# Varying a minibinder against a head-tail connector protein

The target is the head-tail connector protein of *Leuconostoc mesenteroides*.

Target sequence: MTVTVDNLKISLRVDSTVDDDLLNRYILAATNYIKNAIGTDDVKFYADDNISSLVDVHTGLLVMLYHKLIAQWRLLLSKVRVLTVSGAT

Starting binder: SELTASEEEGLEIMILDLQIVFPAAKLNGYRLASLSARIIYIDKNGKRRERTIRAEKDLGELGDKILDFLEENDAELEELHIDYRLEPDPNQ

Modelled complex:
């Protein structure tokens, strides 16, 4: 089963189209993350029903987690005049 | 269609979490050494104050702690400065 915007909207209880482009981008980002973690772009690898189901389940879970994270941080960022992000290794 | 400001913000948050969490998941041999936010806020008396809030796991934990702090102190957030550091994982 493929993760779609419509399926996500049911799970997230969203009933408008305002966020459809955003949800599509979440699905793409989550799928790319999972494929990078697996380490292959081989189409035949992902055509296996067991692999496809595993990717779909993890994609859906990851998008739902990102949805919560993004909603939380949108609240924080809506209050902020100055935001900086700094990283180091 | 074009991304709105809200959609761009959501993508930036996701990308930031991936930059912090993905390397710490050992795909690149690194782990999270620190994750913190230095916040500037207005307290319930109207005074401008600073606090550093730390998290060990991810942006979700950090966000929860910031929101809890603001609620517990009736504080209004003004500035948010997120810092993270990665370090090589000695078990890689």
């Amino acid at each position: 089963m493929t993760v779609t915007v419509d399926n996500l909207k049911i799970s997230l209880r969203v009933d408008s189209t305002v966020d459809d482009d955003l949800l599509n981008r979440y699905i793409l980002a989550a799928t790319n993350y999972i494929k990078n973690a697996i380490g292959t772009d081989d189409v035949k690898f992902y055509a296996d029903d067991n692999i496809s189901s595993l990717v779909d389940v993890h994609t859906g879970l990851l998008v739902m987690l990102y949805h919560k994270l993004i909603a939380q941080w949108r609240l924080l960022l809506s209050k902020v005049r100055v935001l900086t992000v700094s990283g180091a290794t | 269609s074009e991304l709105t400001a809200s959609e761009e913000e959501g993508l930036e948050i996701m990308i930031l979490d991936l930059q912090i969490v993905f390397p710490a998941a050992k795909l690149n041999g690194y782990r999270l050494a620190s994750l913190s936010a230095r916040i500037i806020y207005i307290d319930k008396n109207g005074k401008r104050r600073e606090r550093t809030i730390r998290a060990e796991k991810d942006l979700g934990e950090l966000g929860d702690k910031i929101l809890d702090f603001l609620e517990e102190n009736d504080a209004e957030l003004e500035e948010l400065h997120i810092d993270y550091r990665l370090e090589p994982d000695p078990n890689q």

All structures and binding outcomes here are computed predictions, not measurements.

## Variant 1: Glu7→Phe

Glu7→Phe, in the binder's first helix, leaves predicted affinity about the same. The glutamate has no consistent partner, whereas phenylalanine rests against target Leu77. A new hydrophobic contact is not always enough, and the starting binder remains the template, the best design so far on which each variant is built.

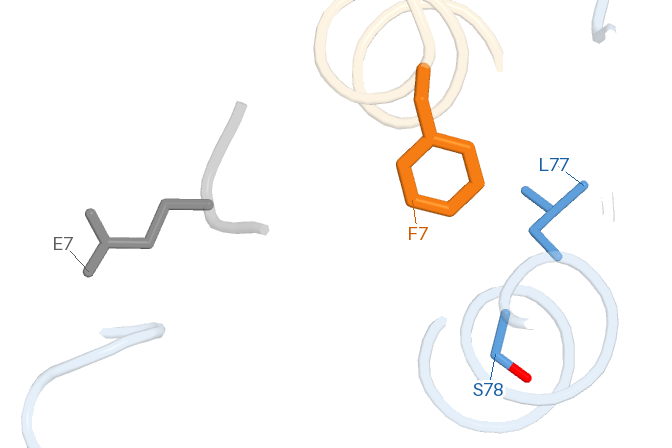
Glu7→Phe, with the old binder overlaid on the new pose: old side chain gray, new one orange, and target Leu77 and Ser78 blue. The close-ups each come from a single predicted structure, whose polar contacts are dashed; the text counts only contacts that most of the models share.

## Variant 2: Gly10→Ile

Gly10→Ile, also in the first helix, makes little difference to predicted affinity. Neither residue makes lasting contact with the target, so the added hydrophobic bulk appears to go unused.

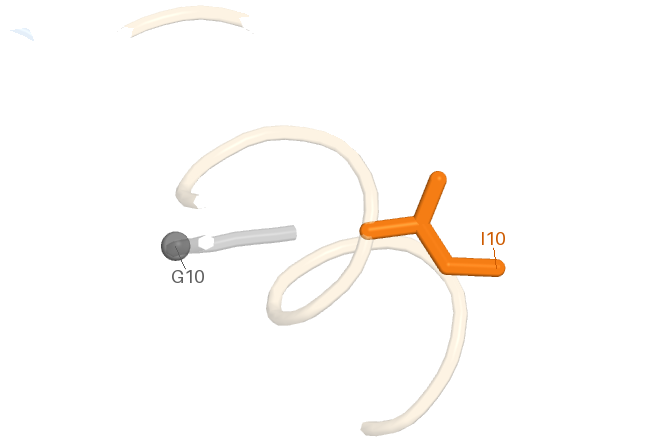
Gly10→Ile, with the old binder overlaid on the new pose and no target residue near enough to draw.

## Variant 3: Ile82→Phe

Ile82→Phe, in the binder's third strand, is predicted to destabilize the complex. Isoleucine sits against target Trp73 and Val85 while its backbone hydrogen-bonds to target Thr84 and Ser86. The variant cannot be placed reliably on the target, perhaps because the ring is too large to fit beside the paired strands.

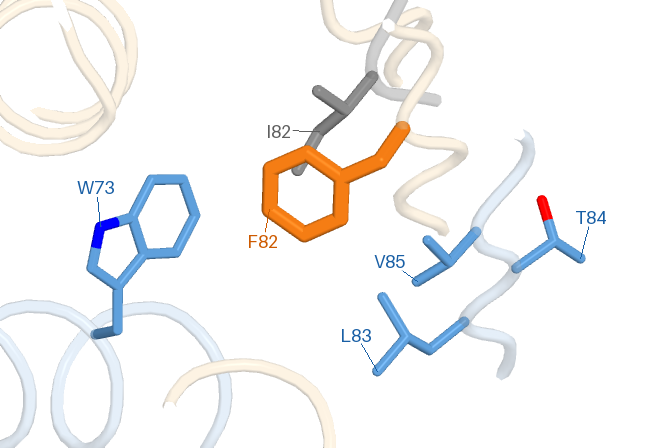
Ile82→Phe with target Trp73, Leu83, Thr84 and Val85.

## Variant 4: Asp17→Asn

With Asp17→Asn in the first helix, predicted affinity decreases. Aspartate has no persistent target contact, yet replacing it with a neutral residue of similar size leaves the binding arrangement uncertain. The contacts do not explain the loss.

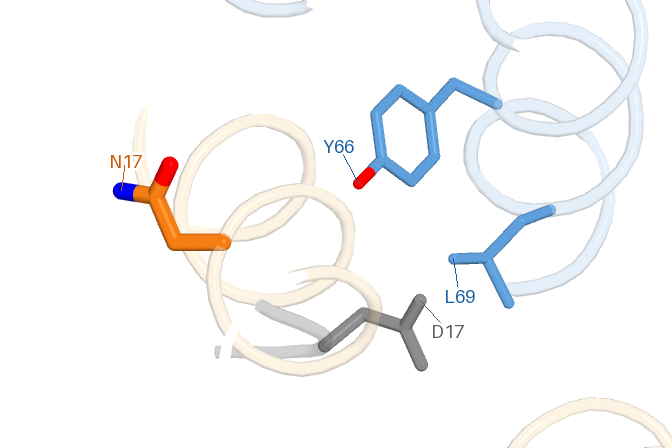
Asp17→Asn overlaid on the template's pose, with target Tyr66 and Leu69.

## Variant 5: Tyr84→Leu

Tyr84→Leu, in the third strand, decreases predicted affinity. Tyrosine lies over target Ser86 and Gly87, and its backbone pairs with target Ser86 and Ala88. Leucine yields no dependable model of the complex. A flat ring may cover the exposed backbone at a glycine better than a branched side chain can.

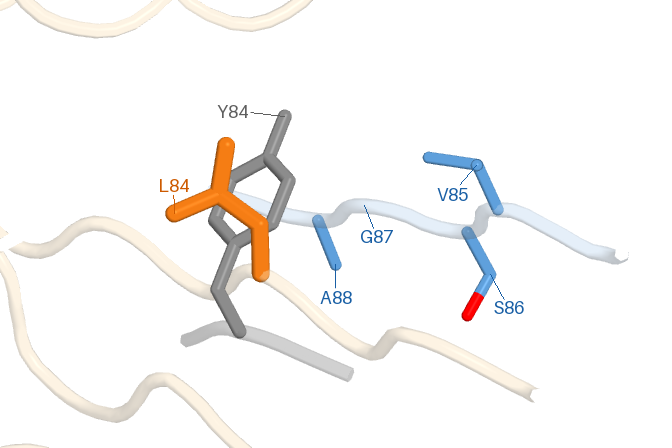
Tyr84→Leu with target Val85, Ser86, Gly87 and Ala88.

## Variant 6: Glu9→Tyr

After Glu9→Tyr in the first helix, predicted affinity holds steady. Glutamate has no regular partner in this template, and tyrosine only grazes target Asp21, probably burying too little surface to matter.

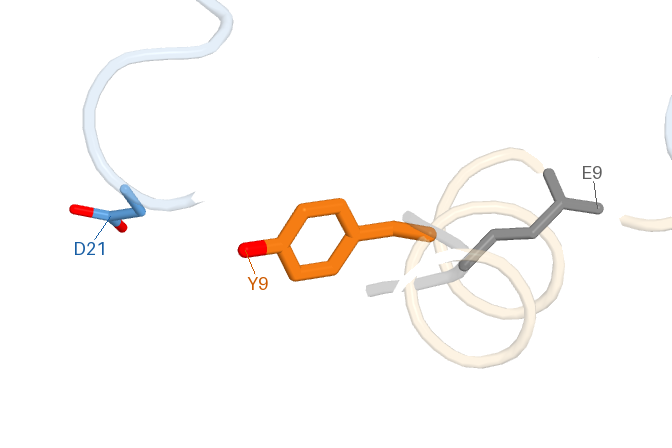
Glu9→Tyr near target Asp21, with the old binder overlaid on the new pose.

## Variant 7: Asp17→Phe

Asp17→Phe is predicted to destabilize the complex. As with asparagine, there is no steady contact to lose at this helix position, but the binder's placement becomes uncertain. Since a small amide and a large ring both fare worse, the negative charge may matter indirectly.

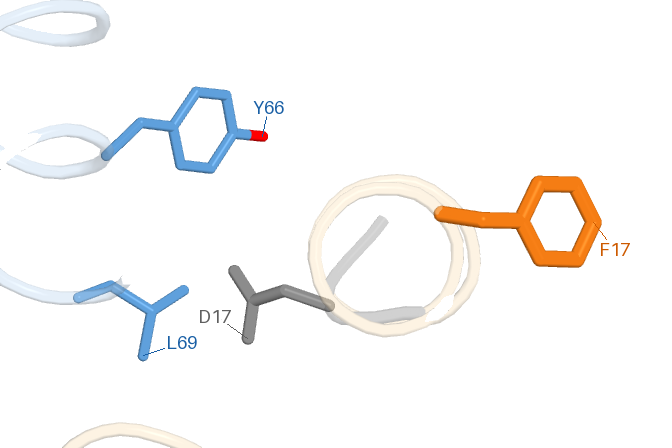
Asp17→Phe overlaid on the template's pose, with target Tyr66 and Leu69.

## Variant 8: Glu78→Met + Arg85→Ile

Glu78→Met + Arg85→Ile, both in the third strand, leaves predicted affinity essentially unchanged. Binder position 78 keeps its backbone hydrogen bond to target Arg81 but trades a salt bridge for packing against that residue. Binder Ile85 only brushes target Ala88, which the arginine lay against.

Elsewhere, the first helix gains contacts with target Leu77 and Leu83, while binder Ile82 loses target Val85. These gains and losses may cancel.

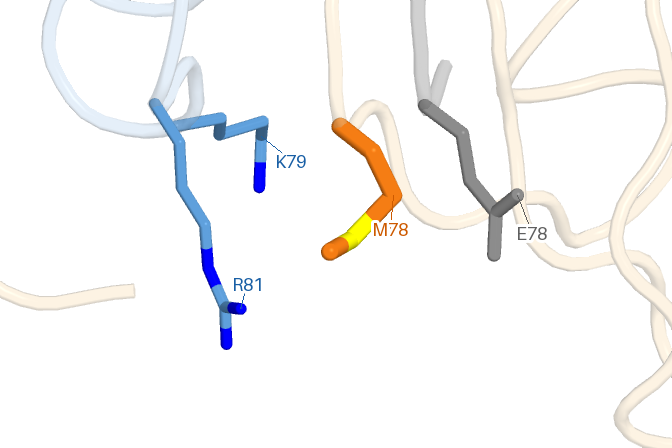
Glu78→Met with target Lys79 and Arg81.

## Variant 9: Ser6→Thr

Ser6→Thr, early in the first helix, has no appreciable effect on predicted affinity. Neither residue engages the target consistently, so the extra methyl group seems to have nothing to act on. The starting binder is still the template.

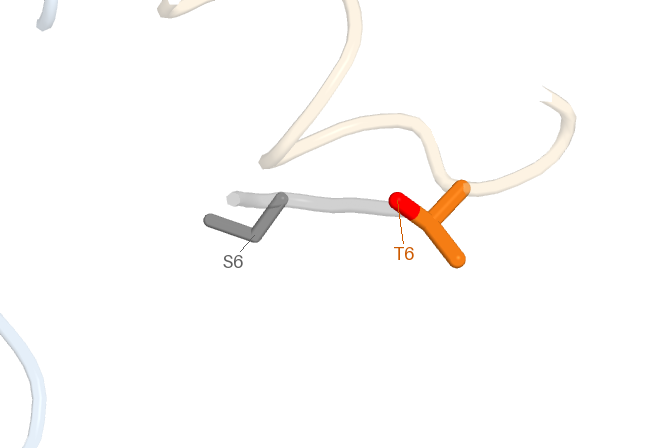
Ser6→Thr, with the old binder overlaid on the new pose and no target residue within drawing range.

## Variant 10: Leu80→Ile

Leu80→Ile, in the third strand, increases predicted affinity, and this variant becomes the template. Isoleucine keeps leucine's contacts with target Val80 and Leu83 and its backbone bonds to target Val82 and Thr84. It gives up target Trp73, as does binder Leu59, while binder Leu77 gains target Lys79 and binder Ile82 gains target Leu83.

Moving the side chain's branch point may help neighboring residues settle against the target, although the contacts alone give no clear cause.

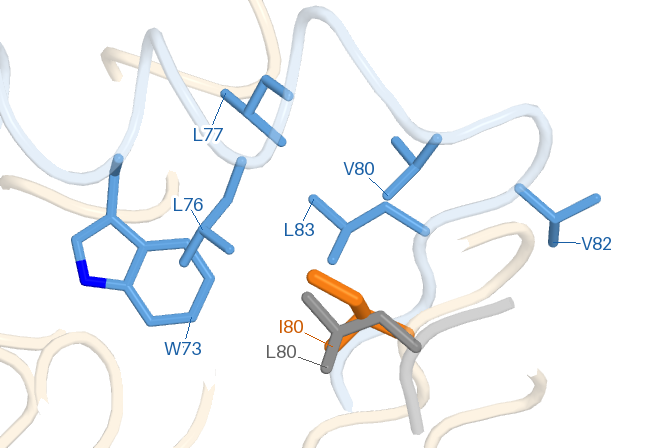
Leu80→Ile with target Trp73, Leu76, Leu77, Val80, Val82 and Leu83.

## Variant 11: Gly60→Phe + Leu67→Lys

Gly60→Phe + Leu67→Lys, in the second helix, is predicted to stabilize the complex, and both substitutions enter the template. Glycine offers only a backbone hydrogen bond to target Gln72, whereas phenylalanine spreads across target Leu65, Lys68, Leu69 and Gln72. At binder position 67, leucine's packing against target Gln72, Leu75 and Leu76 shrinks to a light touch on Leu76. Binder Leu77 shifts from target Lys79 to Leu76.

The ring's added coverage is a plausible benefit, but neither substitution can be credited alone.

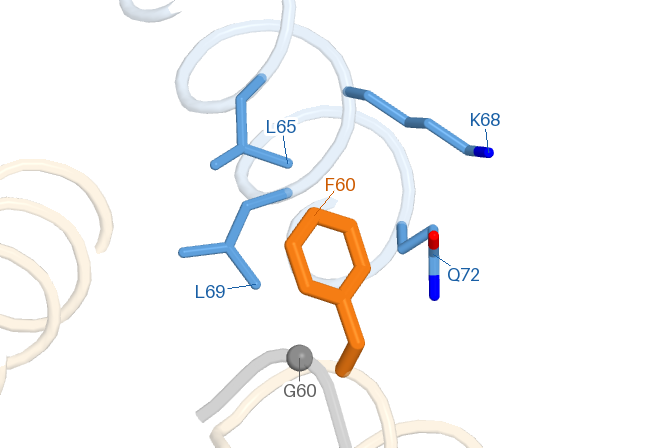
Gly60→Phe with target Leu65, Lys68, Leu69 and Gln72.

## Variant 12: Glu79→Lys

With Glu79→Lys in the third strand, predicted affinity stays level, so the template keeps glutamate. Both side chains lean on target Val82. The salt bridge to target Arg81 disappears, binder His81 gains contacts with target Thr84 and Ser86, and binder Ile82 loses target Val85. The salt bridge seems either minor or readily compensated.

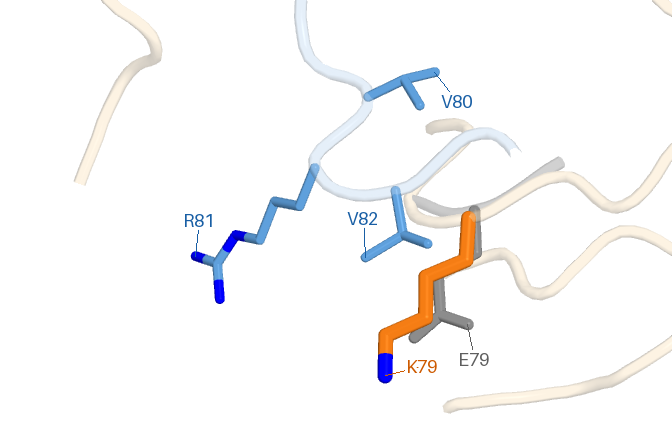
Glu79→Lys with target Val80, Arg81 and Val82.

## Variant 13: Phe60→Lys

Phe60→Lys, in the second helix, scarcely alters predicted affinity and is not adopted. The ring's broad contact with the target helix dwindles to a glancing one with Leu69. Binder Glu78 gains packing against target Arg81, and binder Leu86 loses target Thr89. The ring thus appears dispensable, which cautions against attributing the gain in variant 11 to aromatic packing.

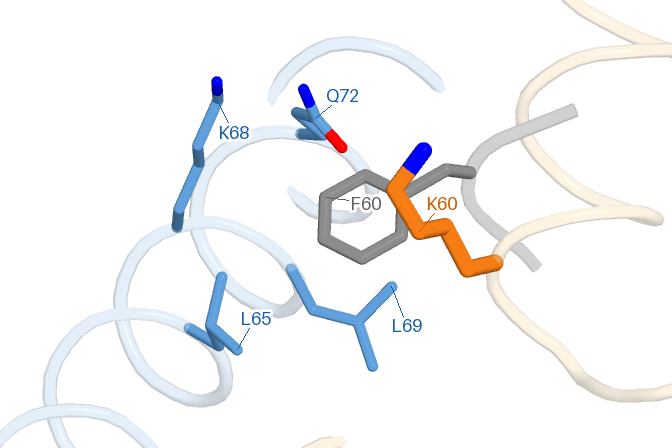
Phe60→Lys with target Leu65, Lys68, Leu69 and Gln72.

## Variant 14: Ile66→Tyr

Ile66→Tyr, in the second helix, sharply decreases predicted affinity. Tyrosine retains isoleucine's contact with target Leu76, hydrogen-bonds to that residue's backbone and reaches target Trp73. Other contacts appear too, including a salt bridge from binder Asp17 to target Arg25.

However, binder Leu27, Phe60 and Leu77 lose target Ala37, Lys68 and Leu76, respectively. The larger side chain may shift the whole binder, gaining local contacts at the expense of overall fit.

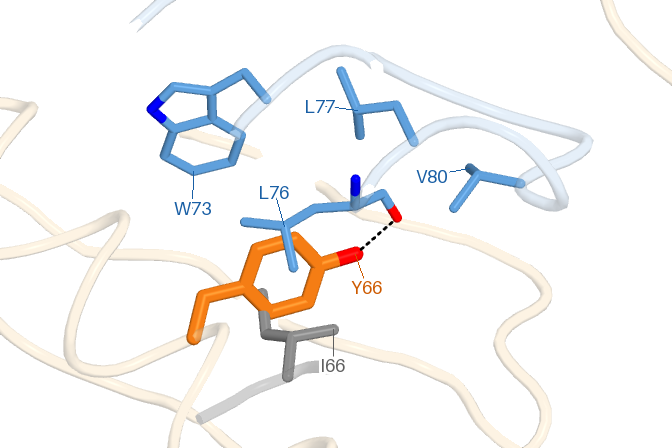
Ile66→Tyr with target Trp73, Leu76, Leu77 and Val80.

## Variant 15: Pro23→Met

Pro23→Met, in the first helix, greatly increases predicted affinity and joins the template. Proline contacts target Tyr33, and methionine keeps that contact while extending to target Tyr66. Its flexible, sulfur-containing side chain suits aromatic surfaces. It also restores the backbone NH that proline lacks, so better packing and a more regular helix may both contribute.

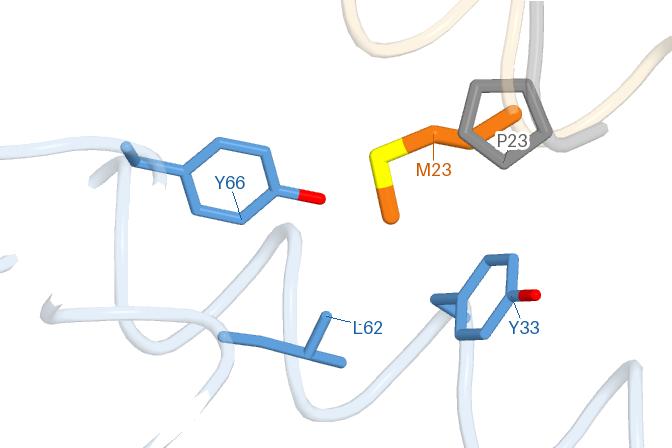
Pro23→Met with target Tyr33, Leu62 and Tyr66.

## Variant 16: Ile13→Gln + Ile20→Pro

Ile13→Gln + Ile20→Pro, both in the first helix, is predicted to destabilize the complex severely. Binder Ile13 rests against target Arg25, which glutamine hardly reaches, and proline loses binder Ile20's contact with target Ala29. Among wider changes, binder Glu12 loses target Ile70 and binder Leu16 gains target Leu22.

Reduced hydrophobic packing and a helix distorted by proline are both plausible causes, but this pair cannot separate them.

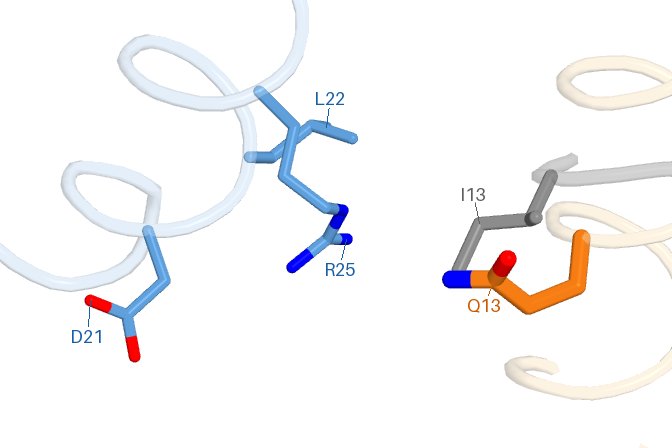
Ile13→Gln with target Asp21, Leu22 and Arg25.

## Variant 17: Leu11→Met + Ile80→Met

Leu11→Met + Ile80→Met, in the first helix and third strand, leaves predicted affinity much as it was, and the template stands. Binder Met11 keeps target Val80 and Leu83 and adds Leu77. Binder Met80 exchanges target Val80 for Trp73, retaining Leu83 and the backbone pairing. This hydrophobic patch seems to accept flexible nonpolar replacements, at least in combination.

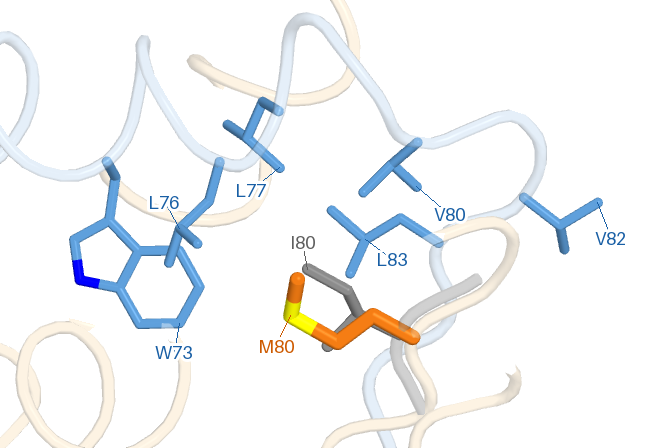
Ile80→Met with target Trp73, Leu76, Leu77, Val80, Val82 and Leu83.

## The resulting design

The best design is variant 15, which carries Pro23→Met + Gly60→Phe + Leu67→Lys + Leu80→Ile. Its predicted affinity is far above the starting binder's, and its interface is modelled with confidence.

Final binder: SELTASEEEGLEIMILDLQIVFMAAKLNGYRLASLSARIIYIDKNGKRRERTIRAEKDLFELGDKIKDFLEENDAELEEIHIDYRLEPDPNQ

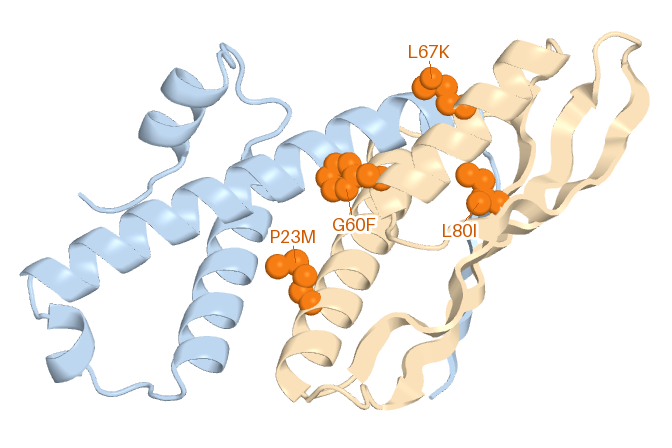
The final complex, with the target pale blue, the binder pale orange and side chains that differ from the start as orange spheres.

## What this target wants from a binder

The predictions favor a binder strand that pairs with the target's backbone from Arg81 to Ala88. Side-chain shape matters along it: isoleucine is preferred to leucine at binder position 80, isoleucine to phenylalanine at 82, and tyrosine to leucine at 84. Salt bridges from binder positions 78 and 79 appear individually replaceable.

They also favor a largely hydrophobic face on the first helix, where binder Leu11, Ile13, Met14, Ile15, Leu16, Ile20 and Leu27 meet the target, alongside a salt bridge from binder Glu12 to target Arg74. The largest predicted gain comes from methionine at position 23, against target Tyr33 and Tyr66. On the second helix, binder Leu62 and Ile66 supply aliphatic contacts to target Trp73 and Leu76, while position 60 accepts phenylalanine or lysine.

The predictions argue against aromatic bulk at binder positions 66 and 82, against replacing Asp17 despite its lack of steady contacts, and against combining glutamine at 13 with proline at 20. Throughout, they favor side chains that fit the interface over those that merely add contacts.